# Editing a nanobody against a Cetobacterium DUF3168 protein

The nanobody covered a patch of a Cetobacterium DUF3168 domain-containing protein where two helices met neighbouring loops and strands. Acidic side chains lay there beside hydrophobic ones and exposed backbone.

Target, possibly one domain of the protein: MIKEIAKLLNESELGYLASLGYSSEKSEGIFILDTNSQGVTNTSIEDSIQILVQVNDLVMDPYLKAKEISERIISILKEETGAYQVRSRYVGANSTLQIFSINFKIGGVR

Starting nanobody: DVQLQESGGGSVQAGGSLTLSCTASGLNFPFTRLGWYRQAPGKERELIATIRANGKADYKDSVQGRFIITRDNTGDNTKSTVTLQMNRLKPEDTAVYYCNTYNLVTKEQTWGQGTRVTVSS

Nothing was measured in a laboratory: every structure and outcome here came from computational prediction. Residues are numbered sequentially along each chain, not by an antibody scheme.

At the start, the binder's CDR1 lay against the target's Met1, Ile5 and Ile106, CDR2 met the stretch from Lys78 to Thr81, and CDR3 reached Glu4, Lys7 and Glu11. Each mutant was made from, and compared with, the best design so far, called the incumbent.

## 1. K56N/L104H

The binder's Lys56 formed a salt bridge with the target's Glu79, and its Leu104 rested against Glu80. The mutant was predicted to bind much more weakly, and no reliable pose emerged. Losing the charge pair or introducing a ring could have been responsible.

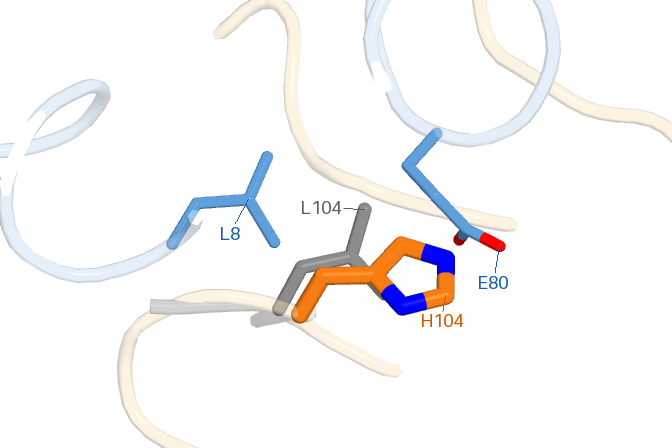
L104H near the target's Leu8 and Glu80, with the old side chain gray, the new one orange and target residues blue. Dashes in these pictures mark polar contacts in a single prediction; the text counts only contacts that most of the models share.

## 2. L104F

This edit changed only the binder's Leu104, beside the target's Glu80. Predicted binding was far weaker, with no trustworthy pose. Phenylalanine is also hydrophobic, so its rigid, bulky ring was the likelier problem.

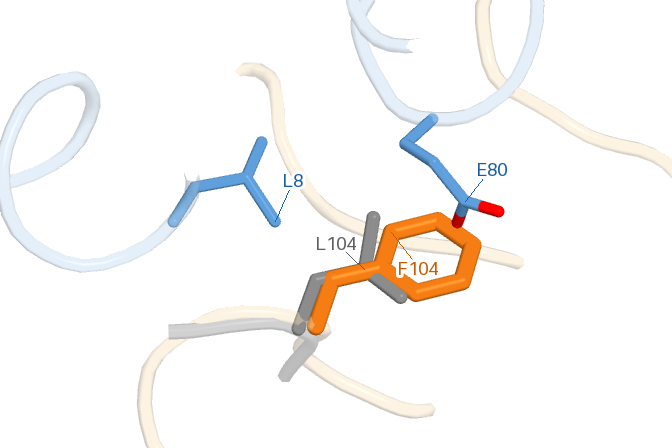
L104F with the target's Leu8 and Glu80.

## 3. V105Q/T106W

In CDR3, Val105 lay against the target's Glu4 and Lys7, with a backbone hydrogen bond to the latter, while Thr106 only grazed Lys7. The pair was predicted to bind much more weakly. No dependable pose was found, though either larger side chain might have crowded the helix.

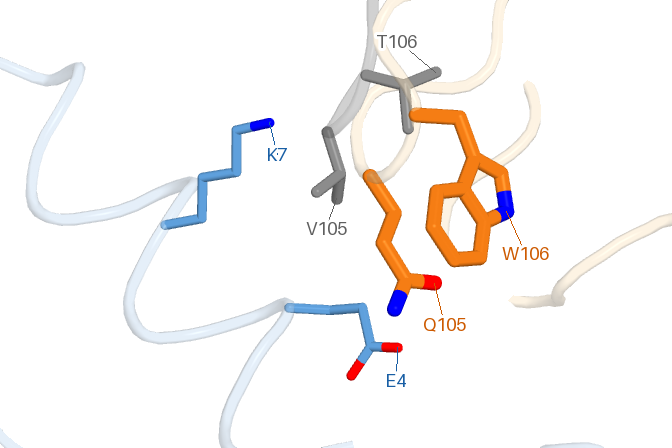
V105Q/T106W laid onto the earlier design's pose, by the target's Glu4 and Lys7.

## 4. F31Y/K107S

The binder's Phe31 nestled among the target's Met1, Glu4, Ile5, Thr81 and Ile106, and its Lys107 paired with Glu11. Modelled binding became far weaker, and the pose was uncertain. Burying a hydroxyl may have been costly, as may giving up the salt bridge.

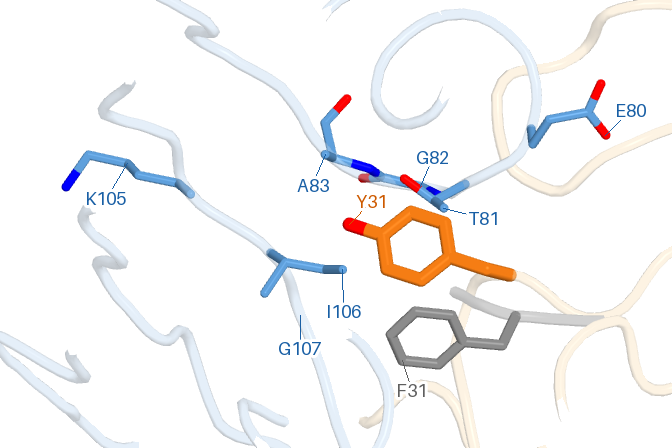
F31Y laid onto the earlier design's pose, near the target's Thr81, Gly82 and Ile106.

## 5. N54S

Asn54 in CDR2 hydrogen-bonded to the backbone of the target's Lys78. The mutant was predicted to bind more tightly and became the incumbent.

Ser54 bonded to Glu79's backbone instead and nestled against that residue. The binder's Arg52 traded its bond to that backbone for a salt bridge with Glu79 and leaned on Glu80. CDR1 lost contacts with the target's Gly82 and Ile106, but the smaller side chain probably let CDR2 sit better against the acidic pair.

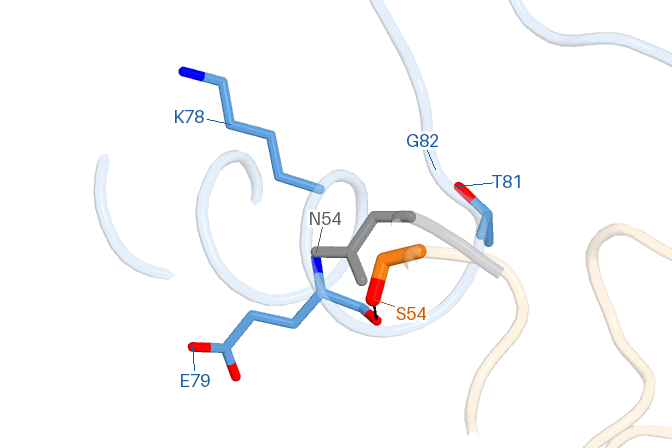
N54S with the target's Lys78, Glu79, Thr81 and Gly82.

## 6. N28S

The binder's Asn28 just brushed the target's Glu4. Predicted binding was essentially unchanged, so the incumbent stayed. Ser28 made no lasting contact, although nearby Pro30 picked up the target's Met1. Position 28 seemed too peripheral to matter much.

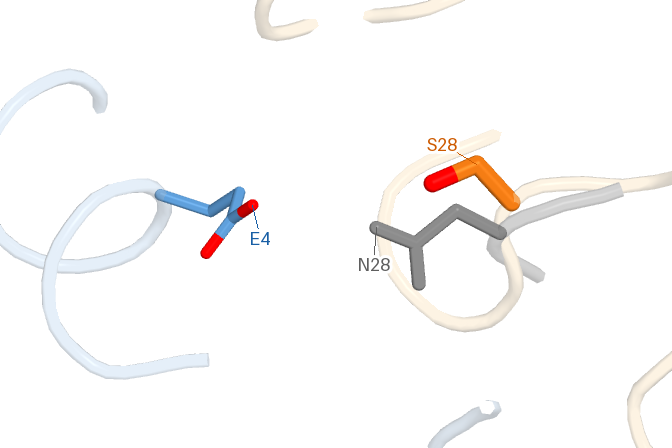
N28S with the target's Glu4.

## 7. F29W/K107H

The binder's Phe29 touched the target's Gly107, and its Lys107 formed a salt bridge with Glu11. Predicted to bind more tightly, this mutant took over, carrying N54S along.

Trp29 lay on the target's Gly82, and His107 hydrogen-bonded to Glu11. The binder's Pro30 regained its backbone bond to Gly82, Phe31 returned to Ile106, and Ser54 added a backbone bond to Thr81. Glycine leaves room for a broad ring, which may have steadied CDR1, but neither edit was tested alone.

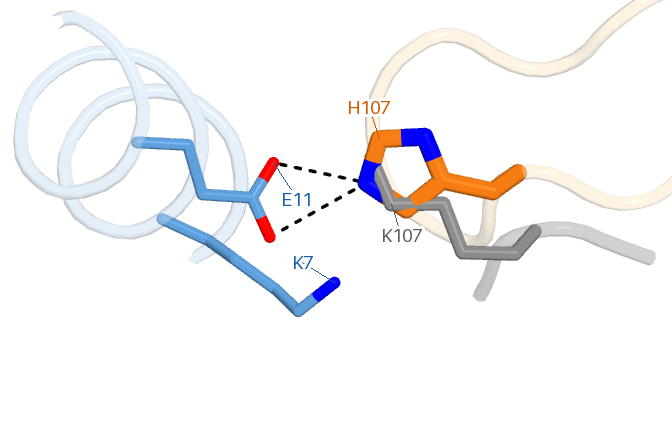
K107H with the target's Lys7 and Glu11.

## 8. S54N/L104E

The binder's Ser54 held the backbone of the target's Glu79 and Thr81, while Leu104 touched Glu80. The mutant was predicted to bind more weakly.

Asn54 went back to Lys78's backbone, undoing an earlier gain. Glu104 put a negative charge beside Glu80, which lost its salt bridge with the binder's Arg33. Repulsion plausibly contributed, though the reversal alone might have explained the decline.

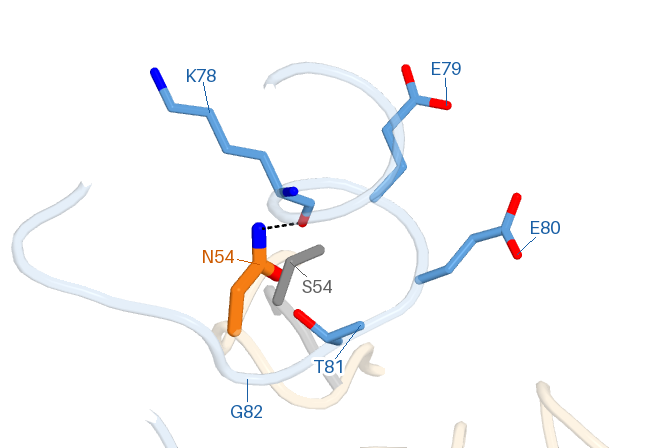
S54N along the target's Lys78 to Gly82.

## 9. P30L/L104R

The binder's Pro30 touched the target's Met1 and Ile106 and shared a backbone bond with Gly82; Leu104 lay on Glu80. Much weaker binding was predicted.

Leu30 extended its contacts to the target's Gly107, and Arg104 formed a salt bridge with Glu80. However, the binder's Trp29 left Gly82, and Ser54 lost its bond to Thr81. Attractive new contacts had apparently come at the expense of existing ones.

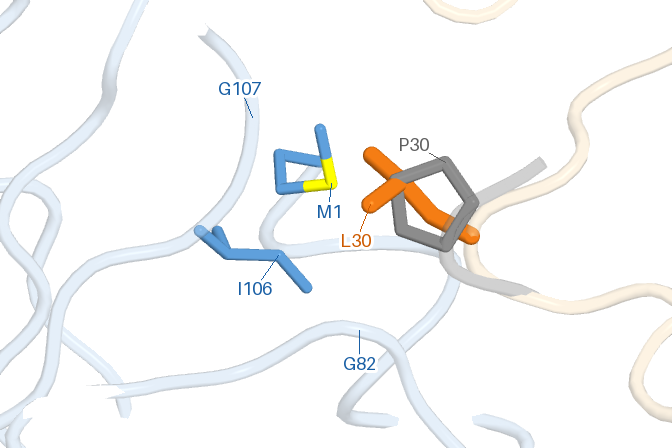
P30L with the target's Met1, Gly82, Ile106 and Gly107.

## 10. S54H

Here the only edit replaced the binder's Ser54, which bonded to the backbone of the target's Glu79 and Thr81. The prediction was for weaker binding. His54 engaged Lys78 and Glu79 but missed Thr81, and the binder's Trp29 lost Gly82. The ring may have nudged the loops out of position.

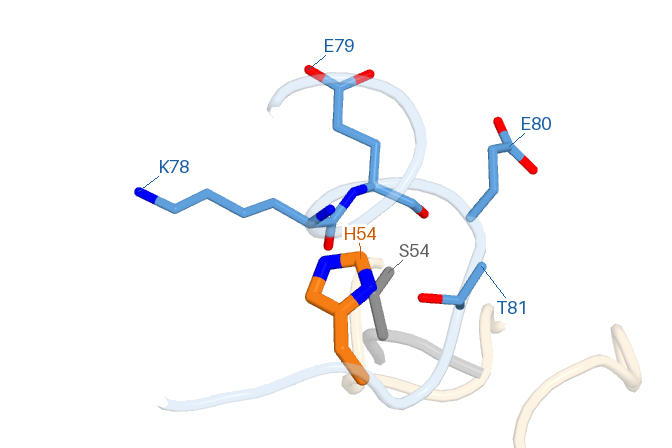
S54H along the target's Lys78 to Thr81.

## 11. R52H/A53K

In CDR2, Arg52 bridged the target's Glu79 and Glu80, and Ala53 sat against Thr81. This mutant was predicted to bind far more weakly and could not be placed with confidence. Histidine lacks arginine's reach and dependable charge, while lysine may not have fitted alanine's space.

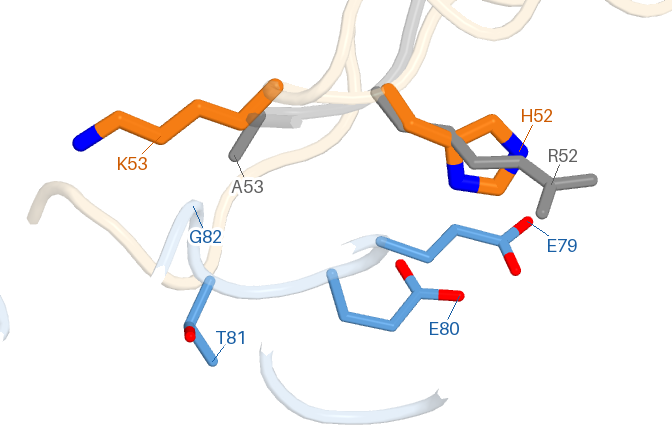
R52H/A53K along the target's Glu79 to Gly82.

## 12. R33A/V105Q

The binder's Arg33 paired with the target's Glu80, and Val105 rested on Glu4 and Lys7. Binding was computed to be much weaker, without a credible pose. Both mutants containing Gln105 had now fared badly, but the deleted salt bridge was an equally plausible cause here.

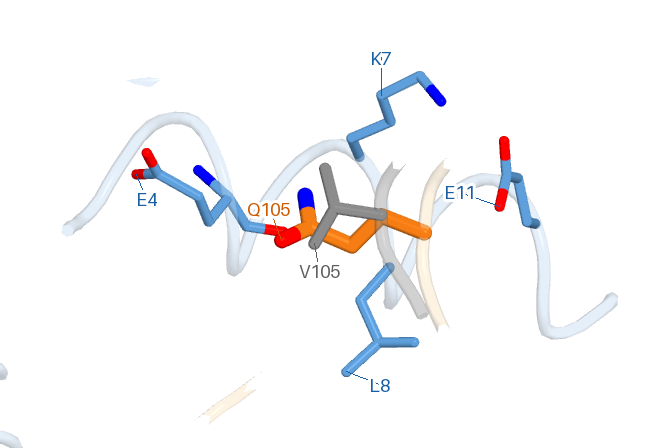
V105Q laid onto the earlier design's pose, near the target's Glu4, Lys7, Leu8 and Glu11.

## 13. P30F/R33V

In CDR1, Pro30 contacted the target's Met1, Gly82 and Ile106, and Arg33 paired with Glu80. Together the edits led to far weaker predicted binding.

Phe30 exchanged the target's Ile106 for Gly107, and Val33 made no stable contact. The binder's framework Asn77 also lost its bonds to the backbone of Ile45 and Gly108. A looser loop, the missing charge or both could have shifted the nanobody.

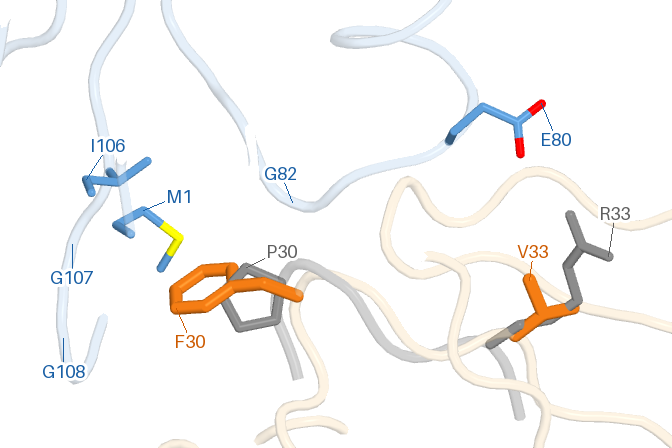
P30F/R33V with the target's Met1, Glu80, Gly82, Ile106 and Gly107.

## 14. A53N

The binder's Ala53 pressed its methyl group against the target's Thr81. With asparagine there, the nanobody was predicted to bind much more weakly. Asn53 added a hydrogen bond to Thr81's backbone, but the binder's Trp29 and Pro30 lost their Gly82 contacts, and Phe31 lost Ile106. The extra bulk probably pushed CDR1 away.

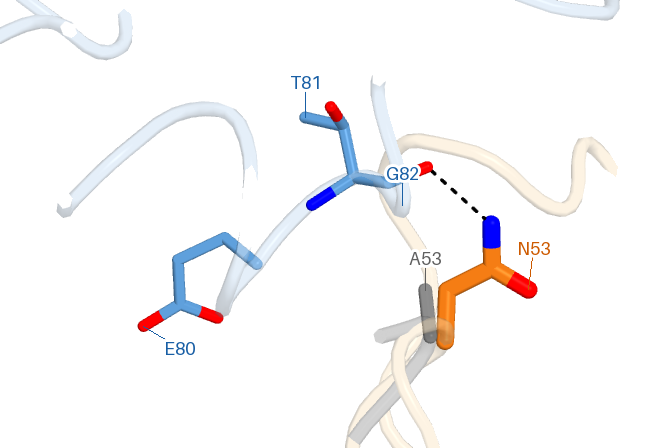
A53N with the target's Glu80, Thr81 and Gly82.

## 15. S54Q

The binder's Ser54, tucked against the target's Glu79 and bonded to Thr81, became glutamine. Predicted binding weakened sharply. Gln54 left Glu79, bonded to the backbone of Thr81 and Ala83, and lay on Gly82, which the binder's Trp29 no longer touched. The longer side chain may have competed for the ring's place.

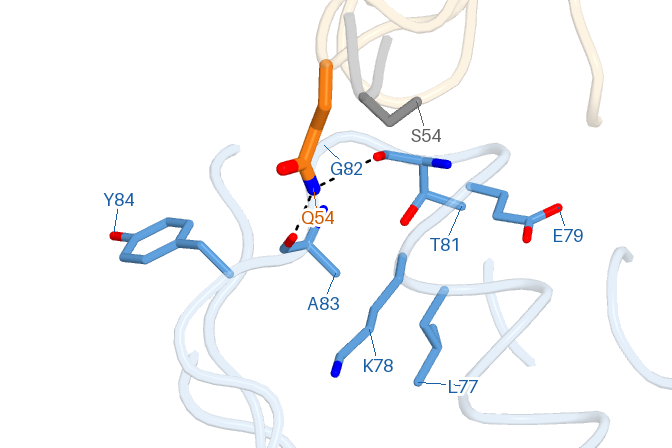
S54Q with the target's Glu79, Thr81, Gly82 and Ala83.

## 16. R52N/H107N

The binder's Arg52 formed salt bridges with the target's Glu79 and Glu80, and His107 bonded to Glu11. The mutant was expected to bind more weakly. Asn52 still touched Glu80 and bonded to Glu79's backbone, but offered no charge, while Asn107 scarcely reached Glu11. Poorer pairing with the glutamates was the likely cost.

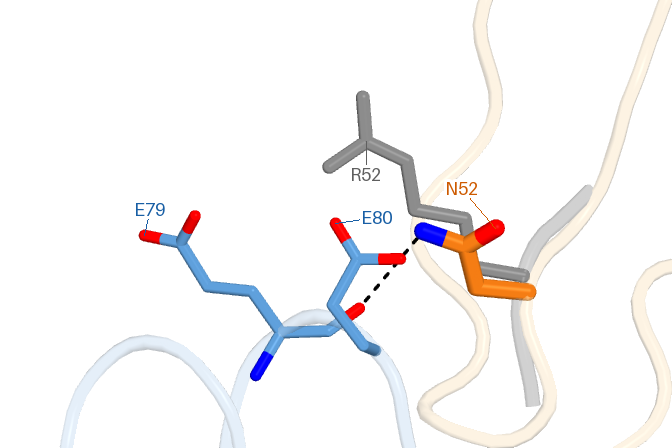
R52N with the target's Glu79 and Glu80.

## 17. V105A

The binder's Val105 lay across the target's Glu4 and Lys7, with a backbone bond to Lys7. Trimming it gave much weaker predicted binding. Ala105 kept only Glu4, suggesting that valine's branched shape held CDR3 against the helix.

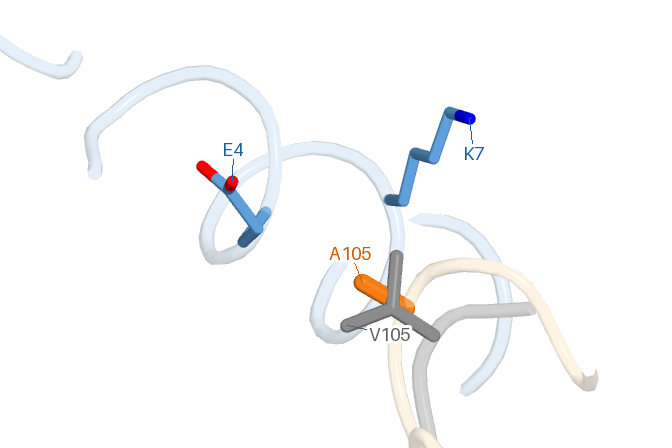
V105A with the target's Glu4 and Lys7.

## The resulting design

The best design was mutant 7, carrying F29W/N54S/K107H. It was predicted to bind far more tightly than the starting nanobody, with moderate confidence in its modelled interface.

Final nanobody: DVQLQESGGGSVQAGGSLTLSCTASGLNWPFTRLGWYRQAPGKERELIATIRASGKADYKDSVQGRFIITRDNTGDNTKSTVTLQMNRLKPEDTAVYYCNTYNLVTHEQTWGQGTRVTVSS

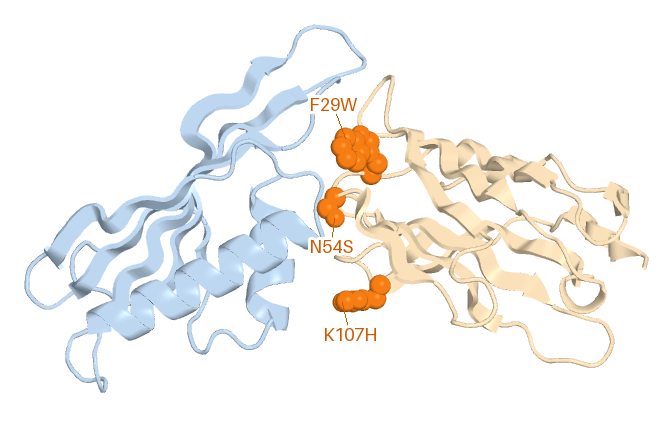
The final complex, with the target pale blue, the binder pale orange and side chains that differ from the start as orange spheres.

## What this target wants

The predictions favored positive charge facing the target's Glu79 and Glu80, supplied by the binder's Arg33, Arg52 and Lys56. They also favored Trp29, Pro30 and Phe31 covering the target's Gly82, Met1 and Ile106, and His107 bonding to Glu11. These positions were changed only in pairs, so their individual worth remained uncertain.

Single edits gave firmer evidence about the binder: alanine over asparagine at 53, small polar serine at 54, leucine over phenylalanine at 104, and valine over alanine at 105. The changes to avoid were added bulk at 53 or 54, a ring at 104, trimming 105 and, more tentatively, removing charges near the glutamates. A new hydrogen bond or salt bridge did not rescue mutants in which CDR1 lost its seat on the target's Gly82.